# Shaping a minibinder against a cyanobacterial thioesterase-family protein

A phenylalanine followed by two prolines on a loop was the landmark of this site, on a phospholipase/carboxylesterase/thioesterase domain-containing protein from Cyanobacteriota. Every structure and binding effect described here was predicted by computer, not measured.

Target sequence: MHHRIVLLHGWGADADDLRPVGDALADEHPSLLDVICLSAPEARPEASGRQWYDLFPPRWDRVPEAVALLRRRLLDLADSDHPLEKTVLMGFSQGGAMSLDSGCSLPLAGVISCSGYPHPDWQPPQHHPPVLLLHGSGDPVVPVTAMESIWERLQGDRRQRVTFQDGHTIPHAALLPMQNFLGSVL

Starting 68-residue binder: MKKKKSLTDSGNSRRMLKEARETARRMRRELREAIEKGDIEKAREVGEELRKYFKDSKQFFIDALEEL

Predicted structure:
Amino acid sequence: MHHRIVLLHGWGADADDLRPVGDALADEHPSLLDVICLSAPEARPEASGRQWYDLFPPRWDRVPEAVALLRRRLLDLADSDHPLEKTVLMGFSQGGAMSLDSGCSLPLAGVISCSGYPHPDWQPPQHHPPVLLLHGSGDPVVPVTAMESIWERLQGDRRQRVTFQDGHTIPHAALLPMQNFLGSVL
Amino acid sequence: MKKKKSLTDSGNSRRMLKEARETARRMRRELREAIEKGDIEKAREVGEELRKYFKDSKQFFIDALEEL
Repeated sequence: MHHRIVLLHGWGADADDLRPVGDALADEHPSLLDVICLSAPEARPEASGRQWYDLFPPRWDRVPEAVALLRRRLLDLADSDHPLEKTVLMGFSQGGAMSLDSGCSLPLAGVISCSGYPHPDWQPPQHHPPVLLLHGSGDPVVPVTAMESIWERLQGDRRQRVTFQDGHTIPHAALLPMQNFLGSVL
Repeated sequence: MKKKKSLTDSGNSRRMLKEARETARRMRRELREAIEKGDIEKAREVGEELRKYFKDSKQFFIDALEEL
């Protein structure tokens, strides 16, 4: 079957950062899982790594354009072999915020946000896909209260959350909840 | 140990906190310079950006901003 996971890296990283997550999930998935790691469109000046939009300081006014661009890229990736309805979108940190804002309005199989935050004024549509939220309770970059804010906006019959005693990261302990989520939506 | 390394670049967290601090310091320098030059329009713009940055970032980067 043509299952897919699309991965969105965090601020200052690139597509390669989350490939180990994708590979680990694919190794345990009951059918072939196509792993796509997308690189954010903006290079950081005089530094390595990429960003979905400026975050220091945050350019919230650029978020709608960044989200619209990502939505077009996701639509362009889909085809008869890998439809959006068999695709999970996952993001970490800034990529988590992007996965929620771009993905909840698409007919995806599911959305995973790890250490994400809600964009200003973001509200998911009532019929958003299933969402899994993952967050470190001691995250010093994106406080766990950001996840609680996302949680309150999601429909109760299609939301799950797991916290870890960890910081700003995707710990190995996150793999089992992610595997279980993938099994439930794909 | 290799399995304790997170599945993502853990150095990114330190880099983000450093950028948050440097951004605040840079804005404060720009504000001081505008005031010293008497550039009232620039001072107003940078002052508003700095206030907004702290307000918007208070939900993020708590440790980095509390230093300031």

In the starting model, the binder's first helix laid M16, E19, A20 and T23 against that phenylalanine, target F56. The binder's N-terminal loop ran along target T169 to H172, while F60 and F61, in the loop after its second helix, reached target W60, Y117, V141 and V142. This design served as the first lead.

## Design 1

K5T+S13T+E19L left computed binding about level. In the first helix, L19 kept the glutamate's contacts with target W11 and F56 but gave up its salt bridge to R44. Binder position 13 traded target H168 for V141, and position 5 lost its backbone hydrogen bond to target H172. The replacements were dropped.

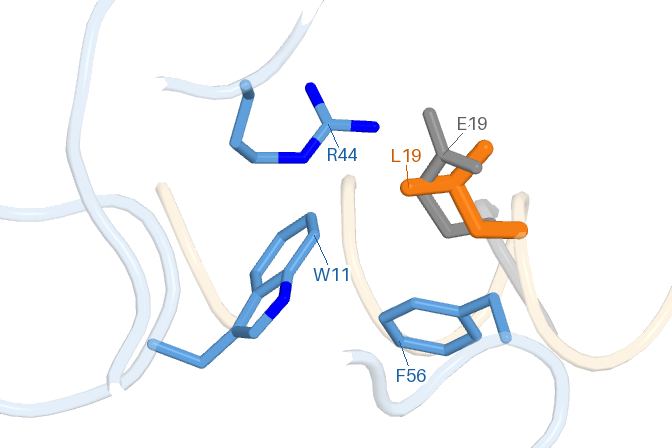
E19L beside target W11, R44 and F56, with the old side chain gray, the new one orange and target residues blue. Here and below, any dashes link polar atoms that lie close in one sampled model; some don't hold up in repeat predictions, and the text doesn't count them.

## Design 2

Computed binding held steady with Q59Y+F61M, and the current lead stayed. Binder loop residue Q59 had only grazed target P143, whereas tyrosine reached P118, A146 and S149, hydrogen bonding to the serine. Binder M61 kept target F56 and made a backbone hydrogen bond with V141. The added contacts brought no net gain.

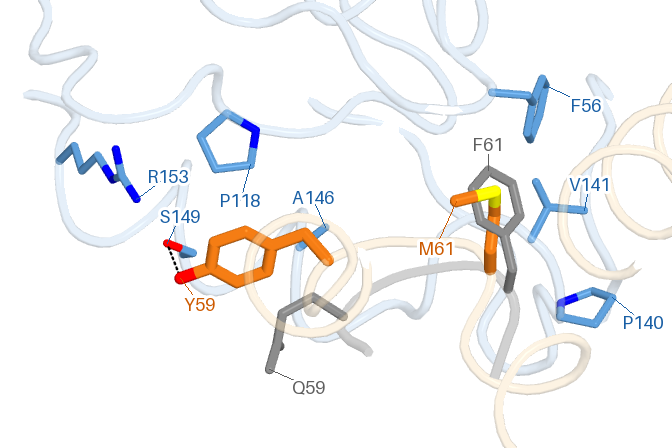
F61M and Q59Y with target F56, P118, V141, A146 and S149.

## Design 3

D9L+M16Y sent computed binding sharply down, with no reliable placement of the binder. Its D9 had hydrogen bonded through the backbone to target D17, and its M16 had nestled among target W11, F56 and V141. A rigid ring may not fit where flexible methionine did, though neither replacement was tested alone.

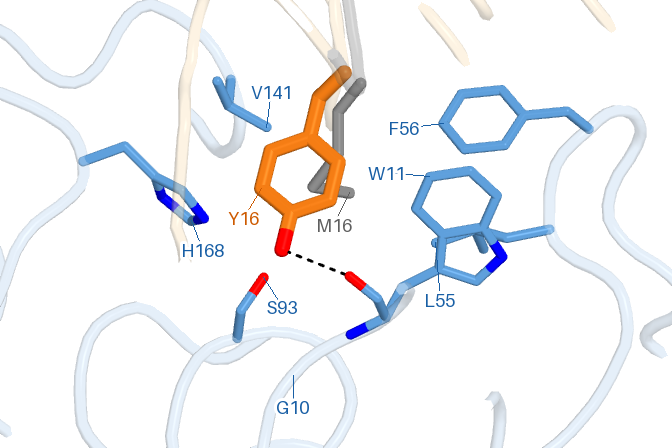
M16Y among target W11, F56, S93, V141 and H168.

## Design 4

L17M+D56W made little difference to computed binding and was not kept. In the second helix, tryptophan exchanged the aspartate's hydrogen bond to target W60 for packing against L55, P58 and W60, perhaps an even trade. Binder M17 rested on target V141, as leucine had.

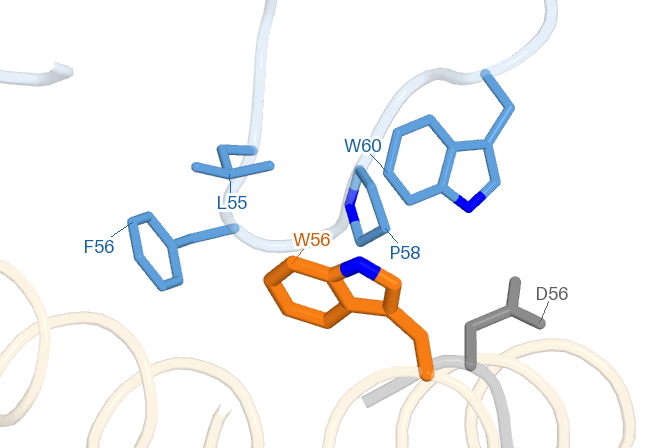
D56W near target L55, F56, P58 and W60.

## Design 5

With L7A+L17A+F61Y, computed binding went far down and the model gave no dependable complex. Binder L7 had sat against target V21, I170, H172 and L175, while binder L17 and F61 shared target V141. Shortening both leucines plausibly removed needed hydrophobic surface, and the new hydroxyl may have suited its nonpolar surroundings poorly.

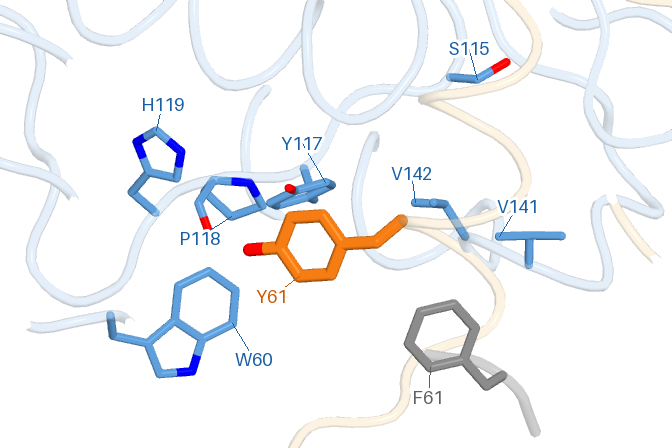
F61Y laid onto the earlier design's pose, near target W60, Y117, V141 and V142.

## Design 6

N12T+S57W+F60Y barely moved computed binding, so the starting design remained the current lead. Binder W57 reached target F56, where serine had made no lasting contact. Binder T12 met target F92 but lost the hydrogen bond to W11's backbone, and binder Y60 swapped target Y117 and V142 for P120. Gains and losses may have cancelled.

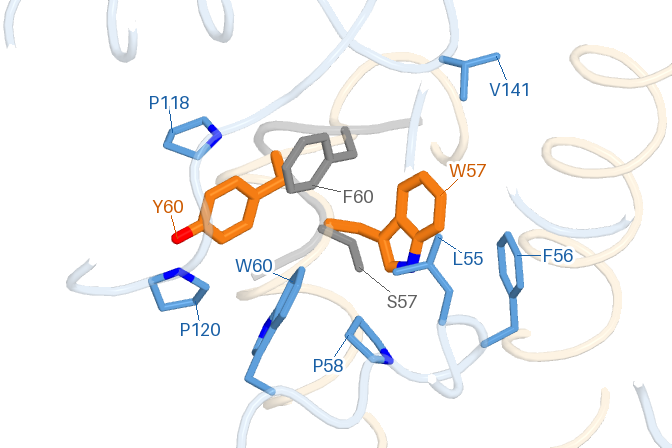
F60Y and S57W with target F56, P58, W60 and P120.

## Design 7

Computed binding went down steeply for T8Y+E19D+T23Y, leaving the binder's position uncertain. Its T8 had hydrogen bonded to target D17 and tucked against F92, T169 and I170, while its E19 and T23 lay on target F56. Crowding by either tyrosine was a possible cause, inseparable here from shortening the glutamate.

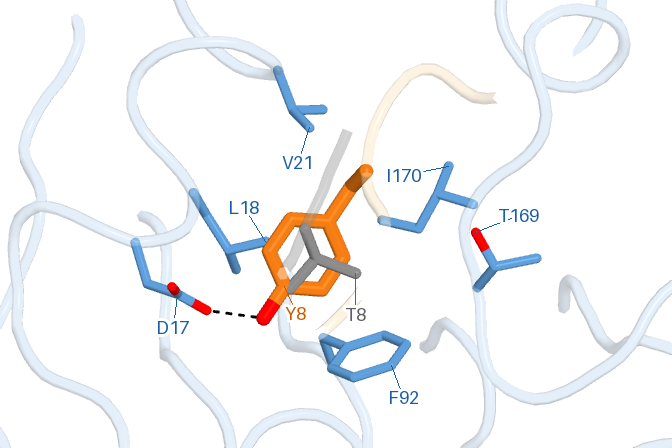
T8Y among target D17, V21, F92, T169 and I170.

## Design 8

M16R+Y53K+Q59N took computed binding a long way down, and no trustworthy arrangement emerged. Binder M16 had touched target W11, F56 and V141, and binder Y53 had covered target P57 and P58. Putting charges against these nonpolar patches probably carried a cost in shedding water.

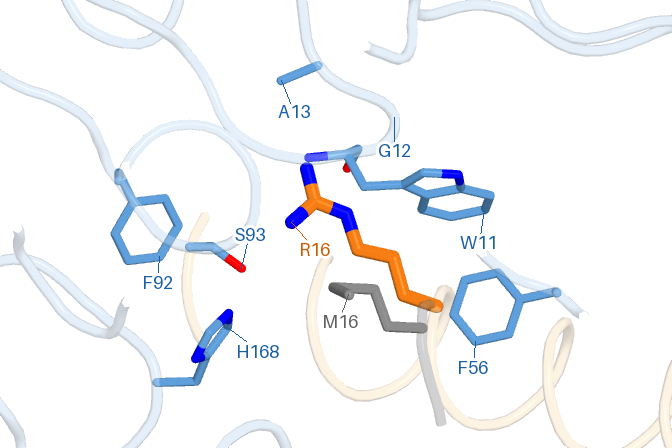
M16R laid onto the earlier design's pose, near target W11, F56, F92 and H168.

## Design 9

With K5N+S57M, computed binding went up, and this design became the current lead. Methionine extended from the second helix to target F56 and P58, a nonpolar surface that serine had left unused. Binder N5 made a backbone-to-backbone hydrogen bond with target H172, and binder T8 gained one to the backbone of target I170. Either replacement could have contributed.

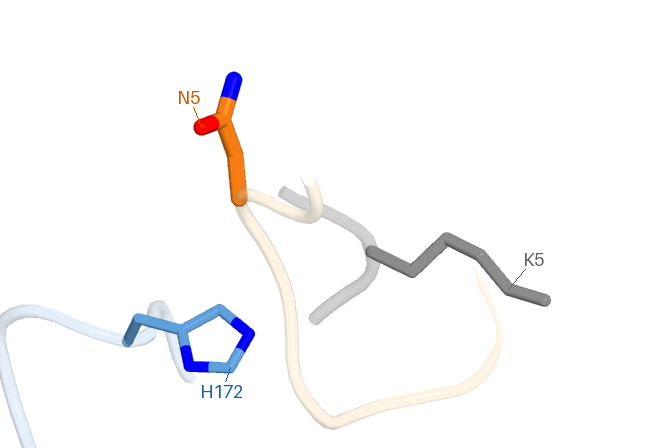
K5N beside target H172, with the old binder laid onto the new pose.

## Design 10

T8I+N12A+M57L left computed binding essentially unchanged and was set aside. Binder I8 packed against target F92, T169 and I170 without threonine's hydrogen bonds. Binder A12 lost the bond to target W11, and binder L57 only brushed target F56. The contacts did not explain why these losses cost so little.

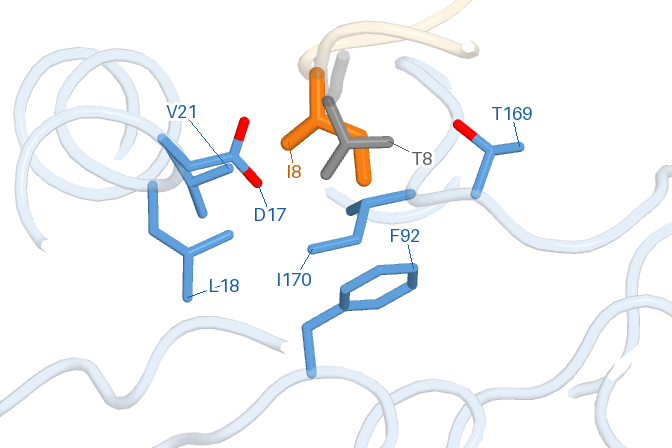
T8I among target D17, V21, F92, T169 and I170.

## Design 11

After L7R+D63R+A64E, computed binding went down heavily, and the binder could not be placed with confidence. Arginine at position 7 probably suited the hydrophobic patch around target V21 and L175 badly. However, the charge changes in the third helix, near target P140, could also have mattered.

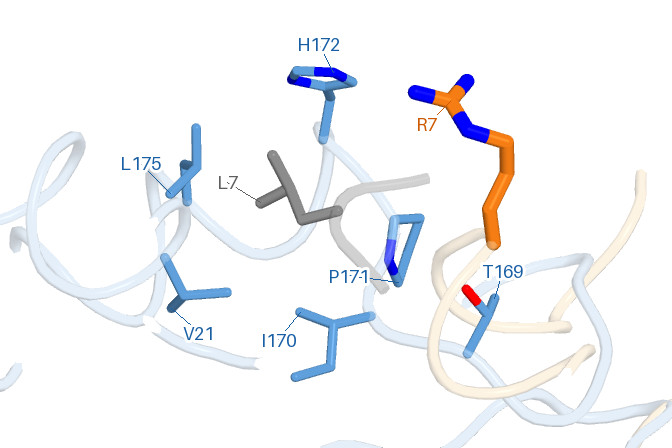
L7R laid onto the earlier design's pose, near target V21, I170, H172 and L175.

## Design 12

Q59F+F60I+F61A sent computed binding sharply up, and all three joined the current lead. Binder position 59, previously without a stable contact, now laid a ring on target P118, T145, A146 and S149. Binder I60 kept target W60 and Y117 and added L55 and F56. Binder A61 gave up side-chain packing for a backbone hydrogen bond with target V141. Design 2 had made similar contacts at 59 and 61 without benefit, suggesting that the fit of the whole loop mattered.

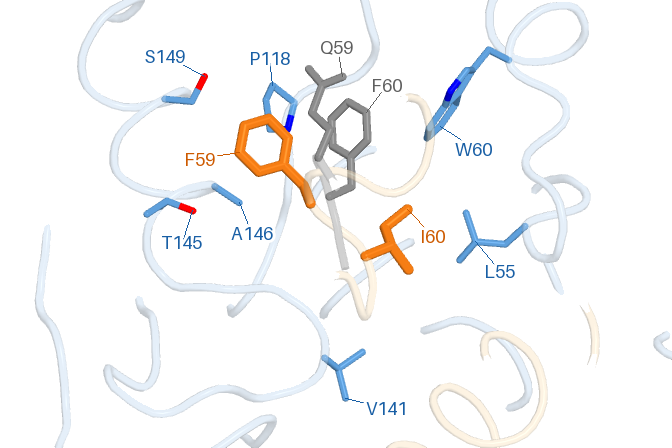
F60I and Q59F with target L55, W60, P118, T145, A146 and S149.

## Design 13

L17Y+T23K+F59I drove computed binding far down, with no convincing complex. Isoleucine may have fallen short of the surface that binder F59 had covered. In the first helix, extra bulk beside target V141 and a charge near target F56 and P57 were also plausible causes.

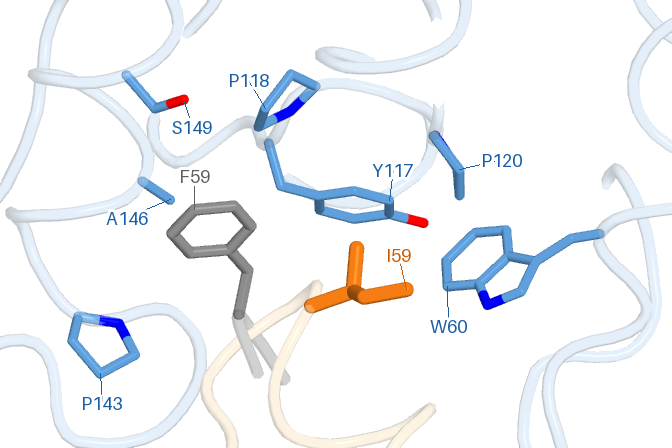
F59I near target Y117, P118, P143, A146 and S149.

## Design 14

Computed binding went down with D9S+N12A+L17Q. Binder S9 replaced a like-charge approach to target D17 with hydrogen bonding, which looked favorable. But binder A12 lost the bond to target W11, and binder Q17 set a polar amide against target V141. Since design 10 had tolerated N12A, the glutamine was a reasonable, unproven suspect.

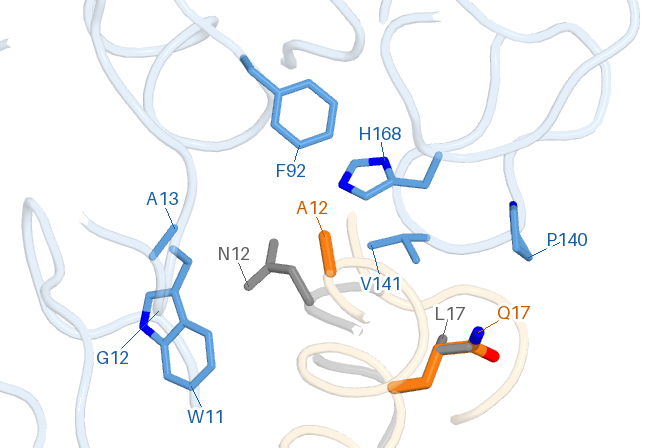
N12A and L17Q with target W11, F92, V141 and H168.

## Design 15

E19A+K37A+F59D brought computed binding down. Binder A19 still touched target W11 and F56, and binder position 37 had no steady contact before or after. The likeliest cause was binder D59, whose short, charged side chain lost the ring's packing and only skimmed target V142, P143 and A146.

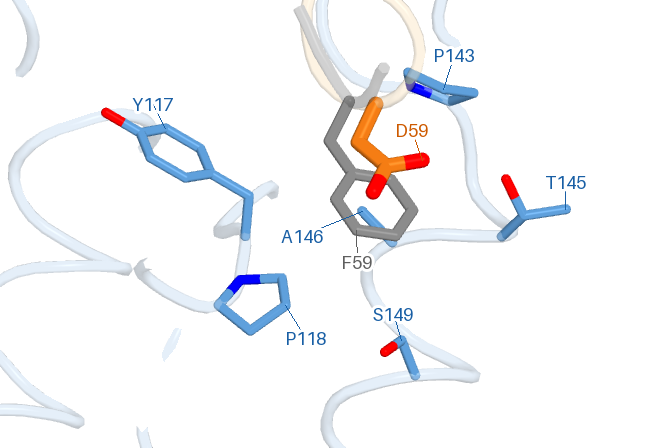
F59D near target P118, P143, T145, A146 and S149.

## Design 16

For S13A+E19A+I62P, computed binding went up, making this the current lead. Binder A13 stayed against target H168 despite losing a hydrogen bond, and binder A19 stayed on target W11 and F56. Binder P62 settled onto target P143, which isoleucine had scarcely reached, while binder N12 moved its hydrogen bond from target W11 to D17. Alanine favors helices and proline can suit a helix's start, so backbone preferences may have helped.

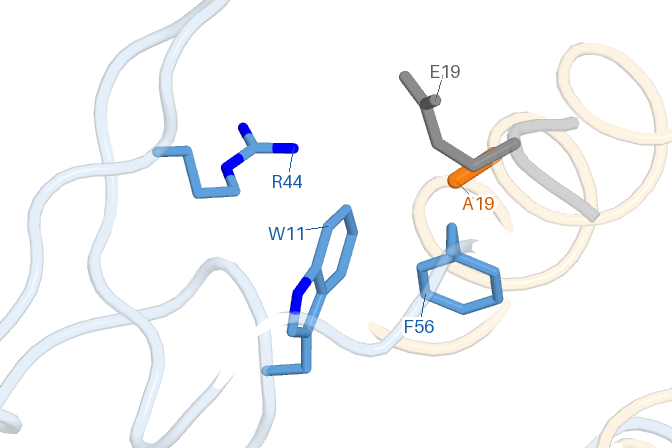
E19A beside target W11, R44 and F56.

## Design 17

N12H+M27I+D56W pushed computed binding far down. Binder H12 kept target D17 and F92, but binder I27 lost methionine's contact with target P57. Binder W56 gained target P120 while losing P58 and the hydrogen bond to W60. Design 4 had tolerated D56W while it touched P58, so a looser hold on the target's proline pair was one possible explanation.

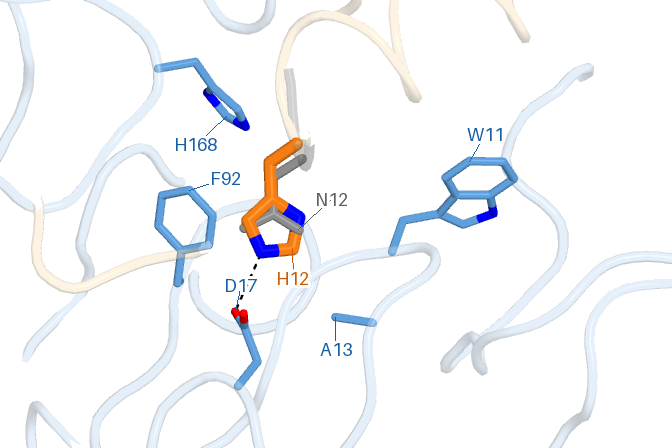
N12H among target W11, A13, D17, F92 and H168.

## The resulting binder

Design 16 was the best overall, with computed binding far above the start and a confidently predicted interface. It carried K5N+S13A+E19A+S57M+Q59F+F60I+F61A+I62P.

Final sequence: MKKKNSLTDSGNARRMLKAARETARRMRRELREAIEKGDIEKAREVGEELRKYFKDMKFIAPDALEEL

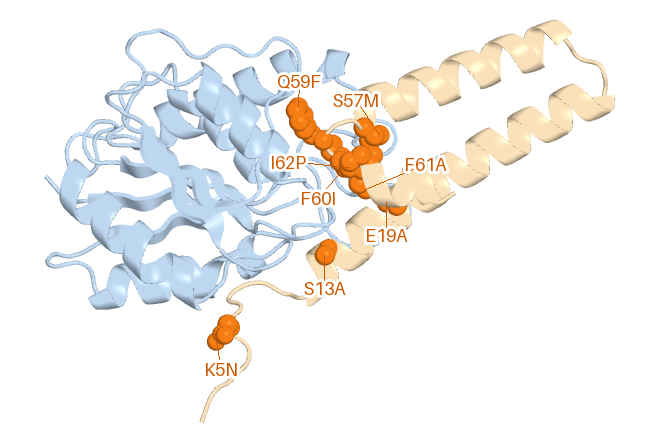
The final complex, with the target pale blue, the binder pale orange and side chains differing from the start as orange spheres.

## What this target wanted

The predictions favored nonpolar cover over the target's F56, P57 and P58 loop, supplied by flexible methionines at binder positions 16, 27 and 57, an aromatic Y53, and small residues at 19, 20 and 23. They also favored binder leucines at 7, against target V21 and L175, and at 17, against target V141. The preferred run from binder 59 to 62 was an aromatic ring, a branched hydrophobe, alanine and proline. Backbone hydrogen bonds to target V141, I170 and H172 framed this packing, while binder N12 and D56 bonded to target D17 and W60, respectively.

The predictions disfavored designs with charge at binder 7, 16, 23, 53 or 59, tyrosine at 8, 16, 17 or 23, alanine at 7 and 17, or glutamine at 17. Because every replacement was tested alongside others, these position-by-position preferences remained inferences.